Designing a nanobody against an Hpt domain

The target is an Hpt domain-containing protein from a Calditrichota bacterium, and the sequence used may be just one domain of it. The site is a mostly helical surface with an adjoining loop, mixing hydrophobic and charged side chains.

Target sequence: MKNDVLNEAELRERLDNDMTLLAELAAIFREDYPPLLAKIGNAIARRDGPALQESAHTLKGAVANFYAPLAVAAAGKLEYSGKISDFSSAGEDYARLQSCIEQVQIALARLLAE

Starting nanobody: QVQLQESGGGLVQPGGSLRLSCAASGRTGSIDAMGWFRQAPGKGREFVASIRWSDGSTDYTDSVKGRFTISRDNAKNTMYLQMNNLKPEDTATYYCARLYELPGFRRYLAPSHWGQGTQVTVSS

Predicted structure:
Amino acid sequence: MKNDVLNEAELRERLDNDMTLLAELAAIFREDYPPLLAKIGNAIARRDGPALQESAHTLKGAVANFYAPLAVAAAGKLEYSGKISDFSSAGEDYARLQSCIEQVQIALARLLAE
Amino acid sequence: QVQLQESGGGLVQPGGSLRLSCAASGRTGSIDAMGWFRQAPGKGREFVASIRWSDGSTDYTDSVKGRFTISRDNAKNTMYLQMNNLKPEDTATYYCARLYELPGFRRYLAPSHWGQGTQVTVSS
Repeated sequence: MKNDVLNEAELRERLDNDMTLLAELAAIFREDYPPLLAKIGNAIARRDGPALQESAHTLKGAVANFYAPLAVAAAGKLEYSGKISDFSSAGEDYARLQSCIEQVQIALARLLAE
Repeated sequence: QVQLQESGGGLVQPGGSLRLSCAASGRTGSIDAMGWFRQAPGKGREFVASIRWSDGSTDYTDSVKGRFTISRDNAKNTMYLQMNNLKPEDTATYYCARLYELPGFRRYLAPSHWGQGTQVTVSS
């Protein structure tokens, strides 16, 4: 598993190897991220910079809890696009963010199965 | 792992005071926050108070505001709950927990590493 998707060593250290807690956090994230992605998509469709900035910032924080630098960077790029109201690459960036989050989910599922 | 040990419970008359302690041991260097919860017989655990380890900021459930004060001693890795003006409805087993802060989640704090509990009984 690539550290860029999810840094397993840092995640385990933060949680003091509490795998029950990791399962709880993963379940919370699974519930929380689809509405956030929808907010981001809607903000892009409406070209709403402040809404994009706010929703992307929230998702960036959520994925940071898992030490997932690629997902953090992908959310951060959309956050910045919202801040400056530059939507020129937003569709492509949104697809990348969705892909990064899918990889985080795969990594979490693998950790929880071990 | 972090291990938590509560102490300080007891039997007290209404209007009385108690001070609970929660000593943390083991791997304590990355504690984000700690909190007190309580459980009356036949009920679930309810939040009482929390304190952020870095800056000491606090939060309380409404029913204890003005009567309970949470504090910490970082050098001893110990959290305290000063309970004043105790009422019969405060009767419960009190638990401390390590709290993980979850920026970006709707559920802001996640309790873990629960202590074994200490009994507080307020009766006339």

All structures and effects on binding here are computed by a prediction model, not measured. Each round mutates the parent sequence, meaning the best design so far, and is compared with it. Numbering is sequential along each chain, without an antibody numbering scheme. Mutations are always in the nanobody, which initially meets the target mainly through its CDR3 and CDR1 loops.

1. What do D32->G and R98->H do? The nanobody's D32, in CDR1, forms a salt bridge with target R14, while R98, in CDR3, grazes target R14 and D16. The pair is predicted to be damaging. The model cannot place the mutant reliably, perhaps because the salt bridge is gone.

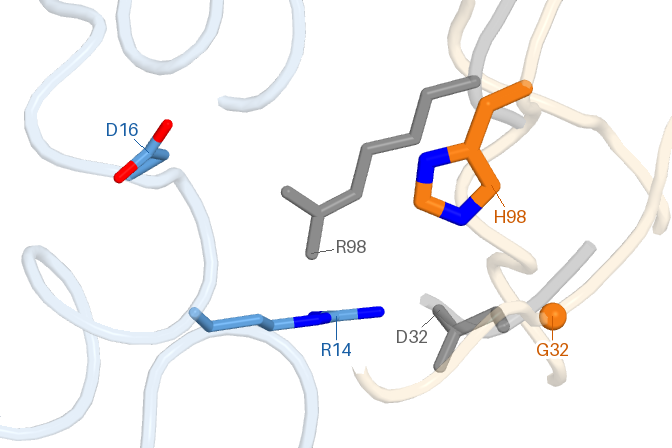
R98->H and D32->G near target R14 and D16, with old side chains gray, new ones orange and target residues blue. Only one of the repeated predictions is pictured each time, with dashes for its possible hydrogen bonds; a bond that most other predictions lack is treated as absent in the text.

2. How about S30->A with F105->S? S30 in CDR1 brushes target R14, and F105 in CDR3 rests against target L25, I28, F29, A62 and F66. By the model, this design is far less likely to bind. No clear pose emerges, plausibly because a small polar serine cannot cover that hydrophobic patch.

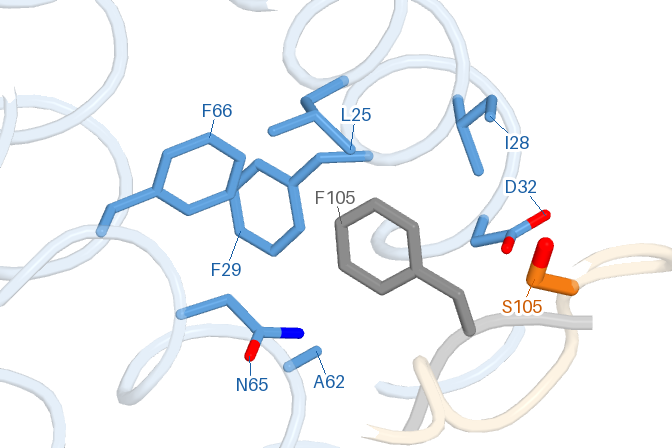
F105->S beside target L25, I28, F29, A62 and F66.

3. What follows from D32->A and L102->R? The nanobody's D32 pairs with target R14, and L102 in CDR3 touches target L25. The modelled interface deteriorates sharply. The pose becomes uncertain, and either the missing acid or a charge placed against leucine could be responsible.

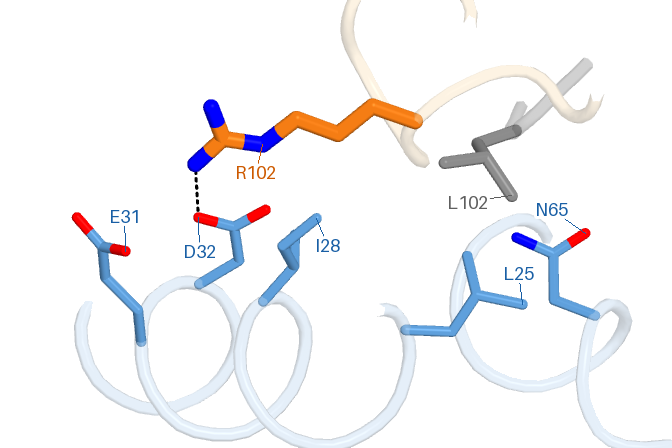
L102->R near target L25, I28 and N65.

4. What about F105->L and P111->E, both in CDR3? F105 covers the patch around target F29, while P111 has no lasting contact. The modelled interface improves, and this becomes the parent sequence. L105 meets target I28, F29, D32 and A62, and E111 skims target L21. Nanobody L102 gains target I28, L109 gains target L21, and the salt bridge to target D32 passes from R106 to R107, though two backbone hydrogen bonds are lost. The smaller leucine may let the loop settle differently, but neither mutation is tested alone.

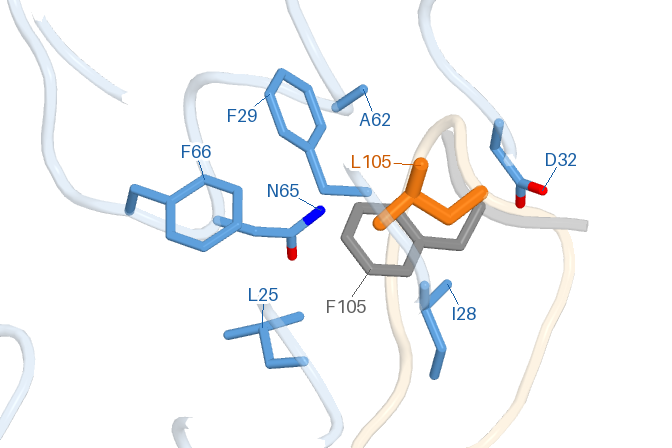
F105->L among target I28, F29, D32 and A62.

5. How do L102->I and S112->K fare? L102 now lies against target L25, I28 and N65, while S112 in CDR3 hydrogen-bonds to target D18 and touches T20. The combination is predicted to be highly damaging. With no dependable pose, we can only suspect that isoleucine's early branch or lysine's length fits poorly.

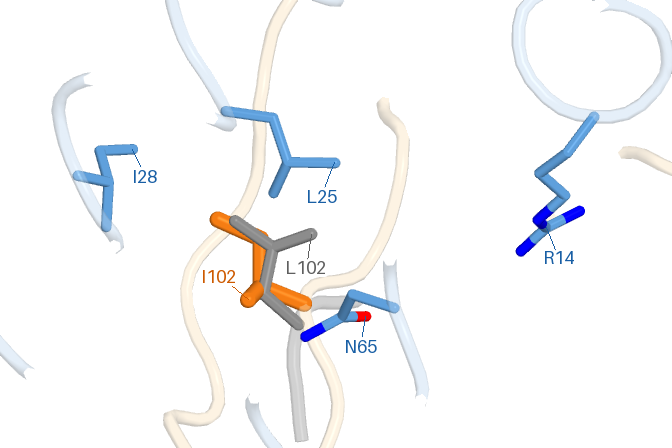
L102->I beside target L25, I28 and N65.

6. And L102->E with S112->R? These replace the same leucine by target L25 and the same serine by target D18. Binding is far less likely, by the model, which finds no convincing arrangement. An acid on a hydrophobic surface may be costly, and arginine may be too large for the serine's place.

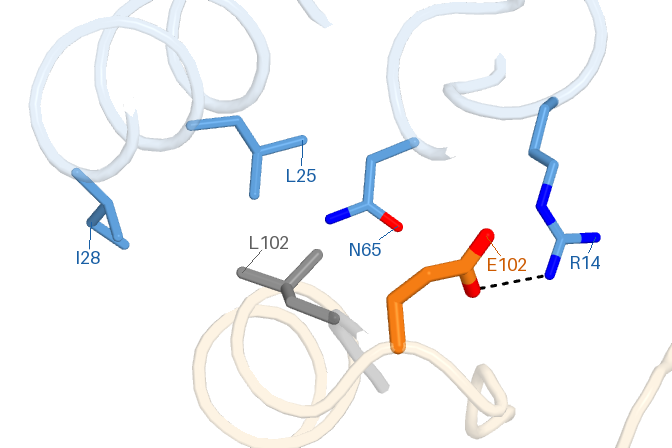
L102->E near target R14, L25, I28 and N65.

7. Where do L102->F and L109->G lead? L102 touches target L25, I28 and N65, and L109 in CDR3 covers target L21, E24 and L25. The modelled interface deteriorates greatly. F102 reaches target L15, L25 and N65, but G109 holds no stable contact, and nanobody R107 loses its salt bridge. Glycine probably uncovers hydrophobic surface and loosens the loop.

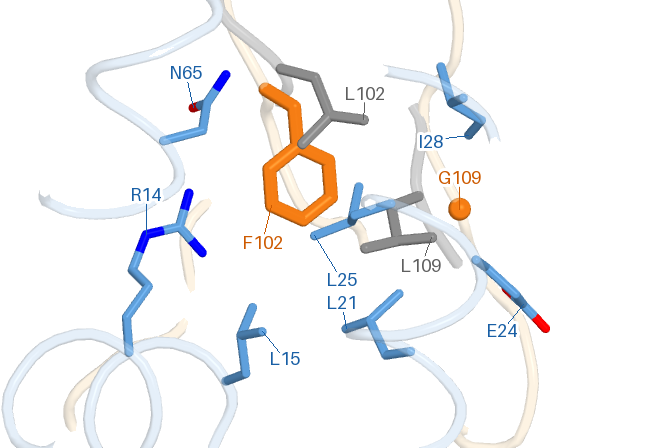
L102->F and L109->G by target L15, L21, E24, L25 and N65.

8. What is the effect of E101->N and L105->Y? E101 in CDR3 hydrogen-bonds through its backbone to target R14, and L105 sits among target I28, F29, D32 and A62. This variant is less likely to bind, by the model. N101 keeps the backbone bond, but Y105 misses target F29, and nanobody L102 loses target I28 and N65. Tyrosine's bulk and hydroxyl may disturb the loop's seating.

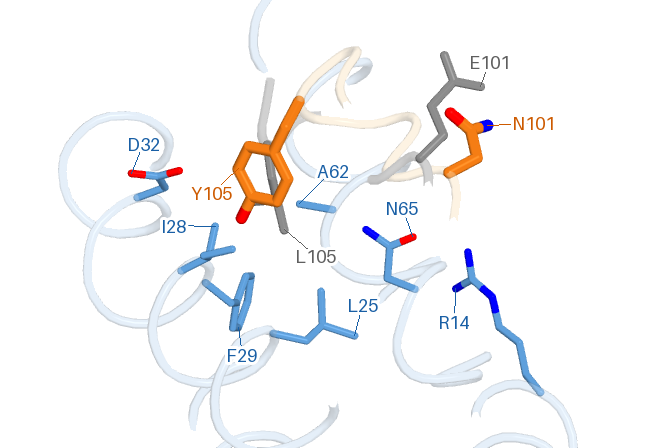
L105->Y and E101->N near target R14, I28, F29, D32 and A62.

9. What happens with R27->L and L102->K? R27 in CDR1 only brushes target E13, whereas L102 contacts target L25, I28 and N65. The prediction is that they are severely damaging. The pose is unresolved, as in every round that puts a charge at 102, suggesting that this spot needs a nonpolar side chain.

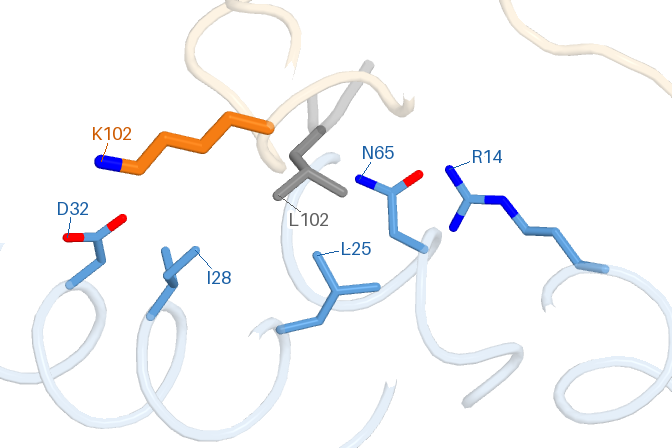
L102->K near target L25, I28 and N65.

10. How does G29->S combine with L102->F? G29 in CDR1 has no persistent contact, and L102 still meets target L25, I28 and N65. The pair is predicted to be advantageous and joins the parent sequence. S29 stays clear of the target, while F102 touches target L15, L25 and N65. Nanobody D32 regains its bridge to target R14, and L109 adds target I28. The ring seems to suit this surface, which points to L109->G as the problem in round 7, though S29 may also contribute.

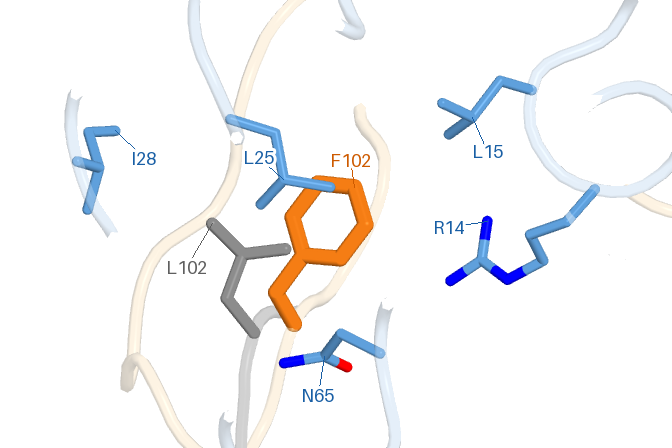
L102->F against target L15, L25 and N65.

11. What do R98->T and L105->Y bring? R98 now forms a salt bridge with target D16, and L105 occupies the patch by target F29. The modelled interface deteriorates badly. No trustworthy pose remains, possibly because a lost charge pair compounds an awkward tyrosine.

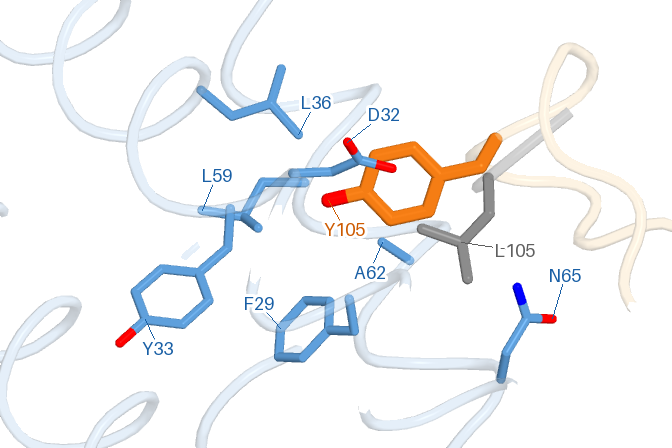
L105->Y near target F29, D32, L36 and A62.

12. What if tyrosine goes in twice, as D32->Y and R98->Y? The old residues form salt bridges with target R14 and D16, respectively. The model rates binding as much less likely and settles on no pose. Neutral rings cannot supply either charge pair, which may explain the drop.

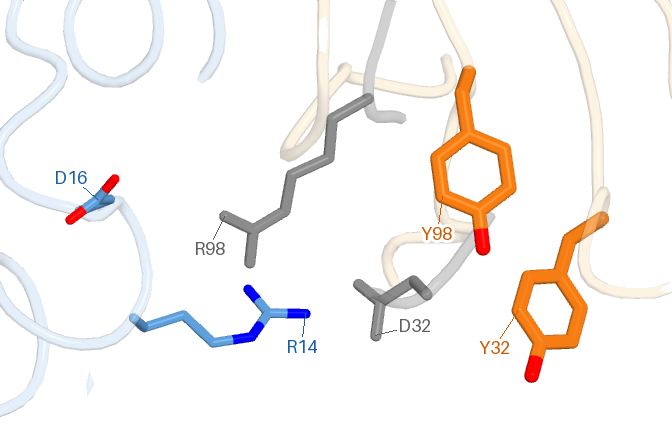
R98->Y and D32->Y beside target R14 and D16.

13. How does D32->Y do alongside S112->T? Nanobody D32 pairs with target R14, and S112 touches target T20 and bonds to D18 through both backbone and side chain. The predicted damage is large, and the placement is unreliable. Threonine keeps a hydroxyl, so the missing acid is the likelier cause, though the extra methyl could crowd the site.

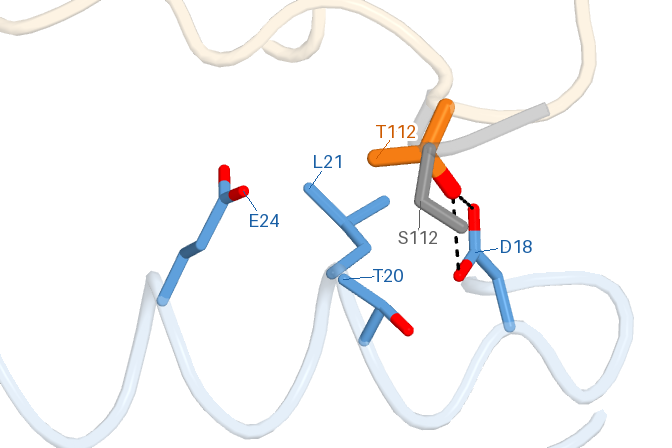
S112->T near target D18, T20, L21 and E24.

14. And D32->Y with F102->V? Here the parent has its salt bridge to target R14 and a ring against target L15, L25 and N65. The modelled interface deteriorates steeply, leaving the pose in doubt. The acid is again absent, and valine is probably too short to span the ring's contacts.

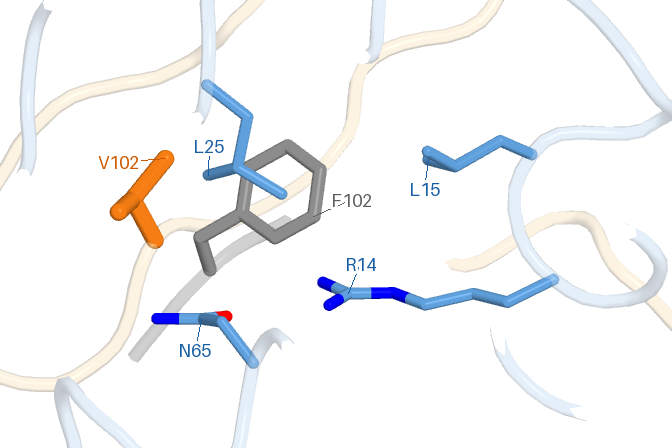
F102->V beside target R14, L15, L25 and N65.

15. What comes of R27->K and D32->E? In this parent, R27 bridges to target D16 and nanobody D32 to target R14. The result is more likely to bind, by the model, and both mutations are carried forward. K27 makes no lasting contact, while E32 keeps the salt bridge. F102 gains target R14, L105 gains target F66, and R106 gains target I28. The longer acid may give CDR3 room to settle, although the two effects cannot be separated.

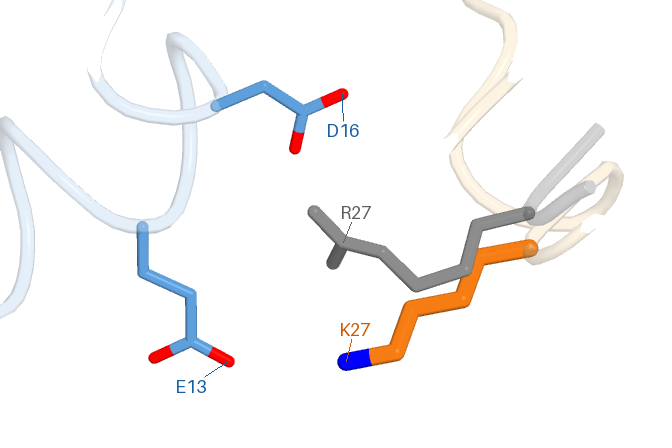
R27->K near target E13 and D16.

16. How does CDR3 respond to Y100->W and G104->S? Y100 lies on target L15 and L21, and G104 grazes target T58 and A62. The mutations are predicted to be very damaging. The pose shifts, with W100 touching target L11, R14, L15, L25 and N65, and S104 bonding to target D32 and touching L36. Nanobody R98 loses target D16 and ends up near the like-charged target R14. The added bulk seems to buy contacts at the expense of charge matching.

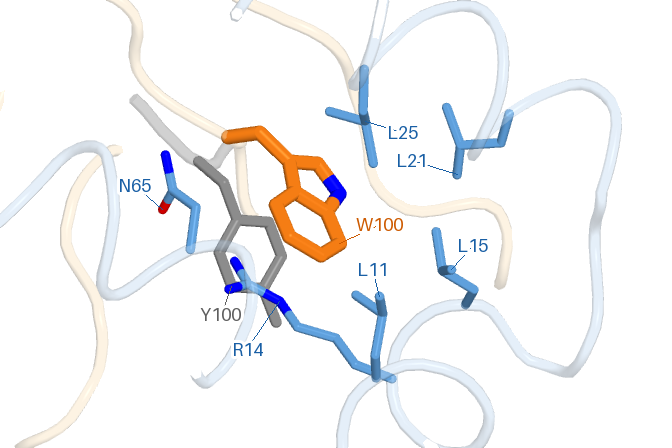
Y100->W, with the old binder laid onto the new pose, near target L11, R14, L15, L21, L25 and N65.

17. What about R98->L with P103->V? R98 pairs with target D16, and the backbone of P103 in CDR3 hydrogen-bonds to target N65. The modelled interface deteriorates markedly. L98 finds no stable partner, V103 only skims N65, and the contacts that L105 and R106 gained in round 15 disappear. Losing both a salt bridge and proline's rigidity plausibly unseats the loop.

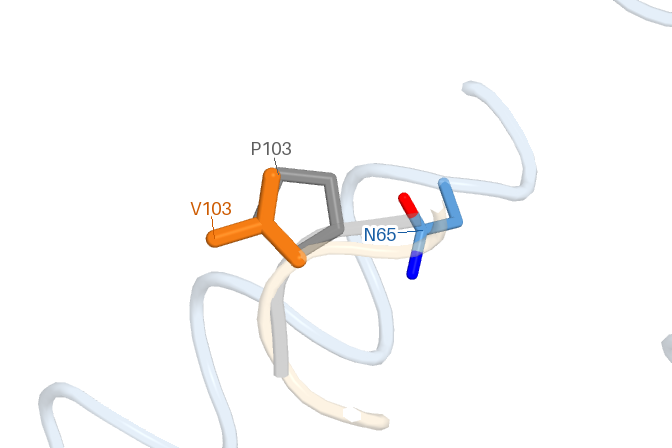
P103->V beside target N65.

The best design is the one from round 15, carrying R27->K, G29->S, D32->E, L102->F, F105->L and P111->E. Its predicted interface is confident, and by the model it is far more likely to bind than the starting nanobody.

Final sequence: QVQLQESGGGLVQPGGSLRLSCAASGKTSSIEAMGWFRQAPGKGREFVASIRWSDGSTDYTDSVKGRFTISRDNAKNTMYLQMNNLKPEDTATYYCARLYEFPGLRRYLAESHWGQGTQVTVSS

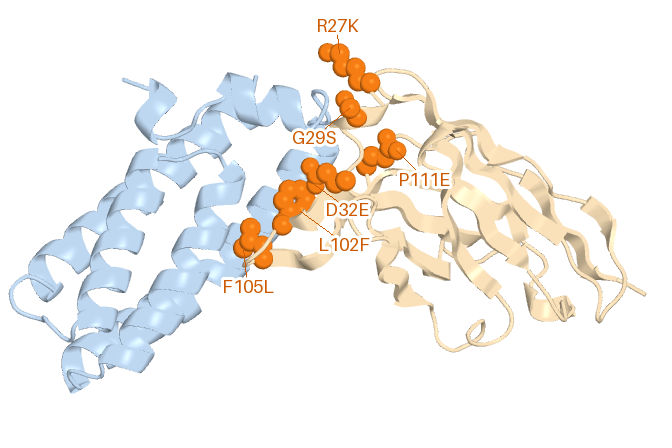
The whole final complex, with the target pale blue, the nanobody pale orange and side chains that differ from the start as orange spheres.

What does this target want? The predictions favor a hydrophobic CDR3 face, with nanobody Y100 on target L15 and L21, F102 on target L15 and L25, L105 in the patch around target F29 and F66, and L109 along target L21 to I28. Around it they favor an acid at nanobody position 32 for target R14, arginine at 98 for target D16, a small serine at 112 for target D18, and backbone hydrogen bonds from E101 and P103 to target R14 and N65.

Because mutations come in pairs, the cautions are inferences. The predictions argue against removing either charged partner, placing charged or beta-branched residues at 102, using serine or tyrosine at 105, stripping 109 to glycine, or enlarging 112 or the 100 and 104 pair.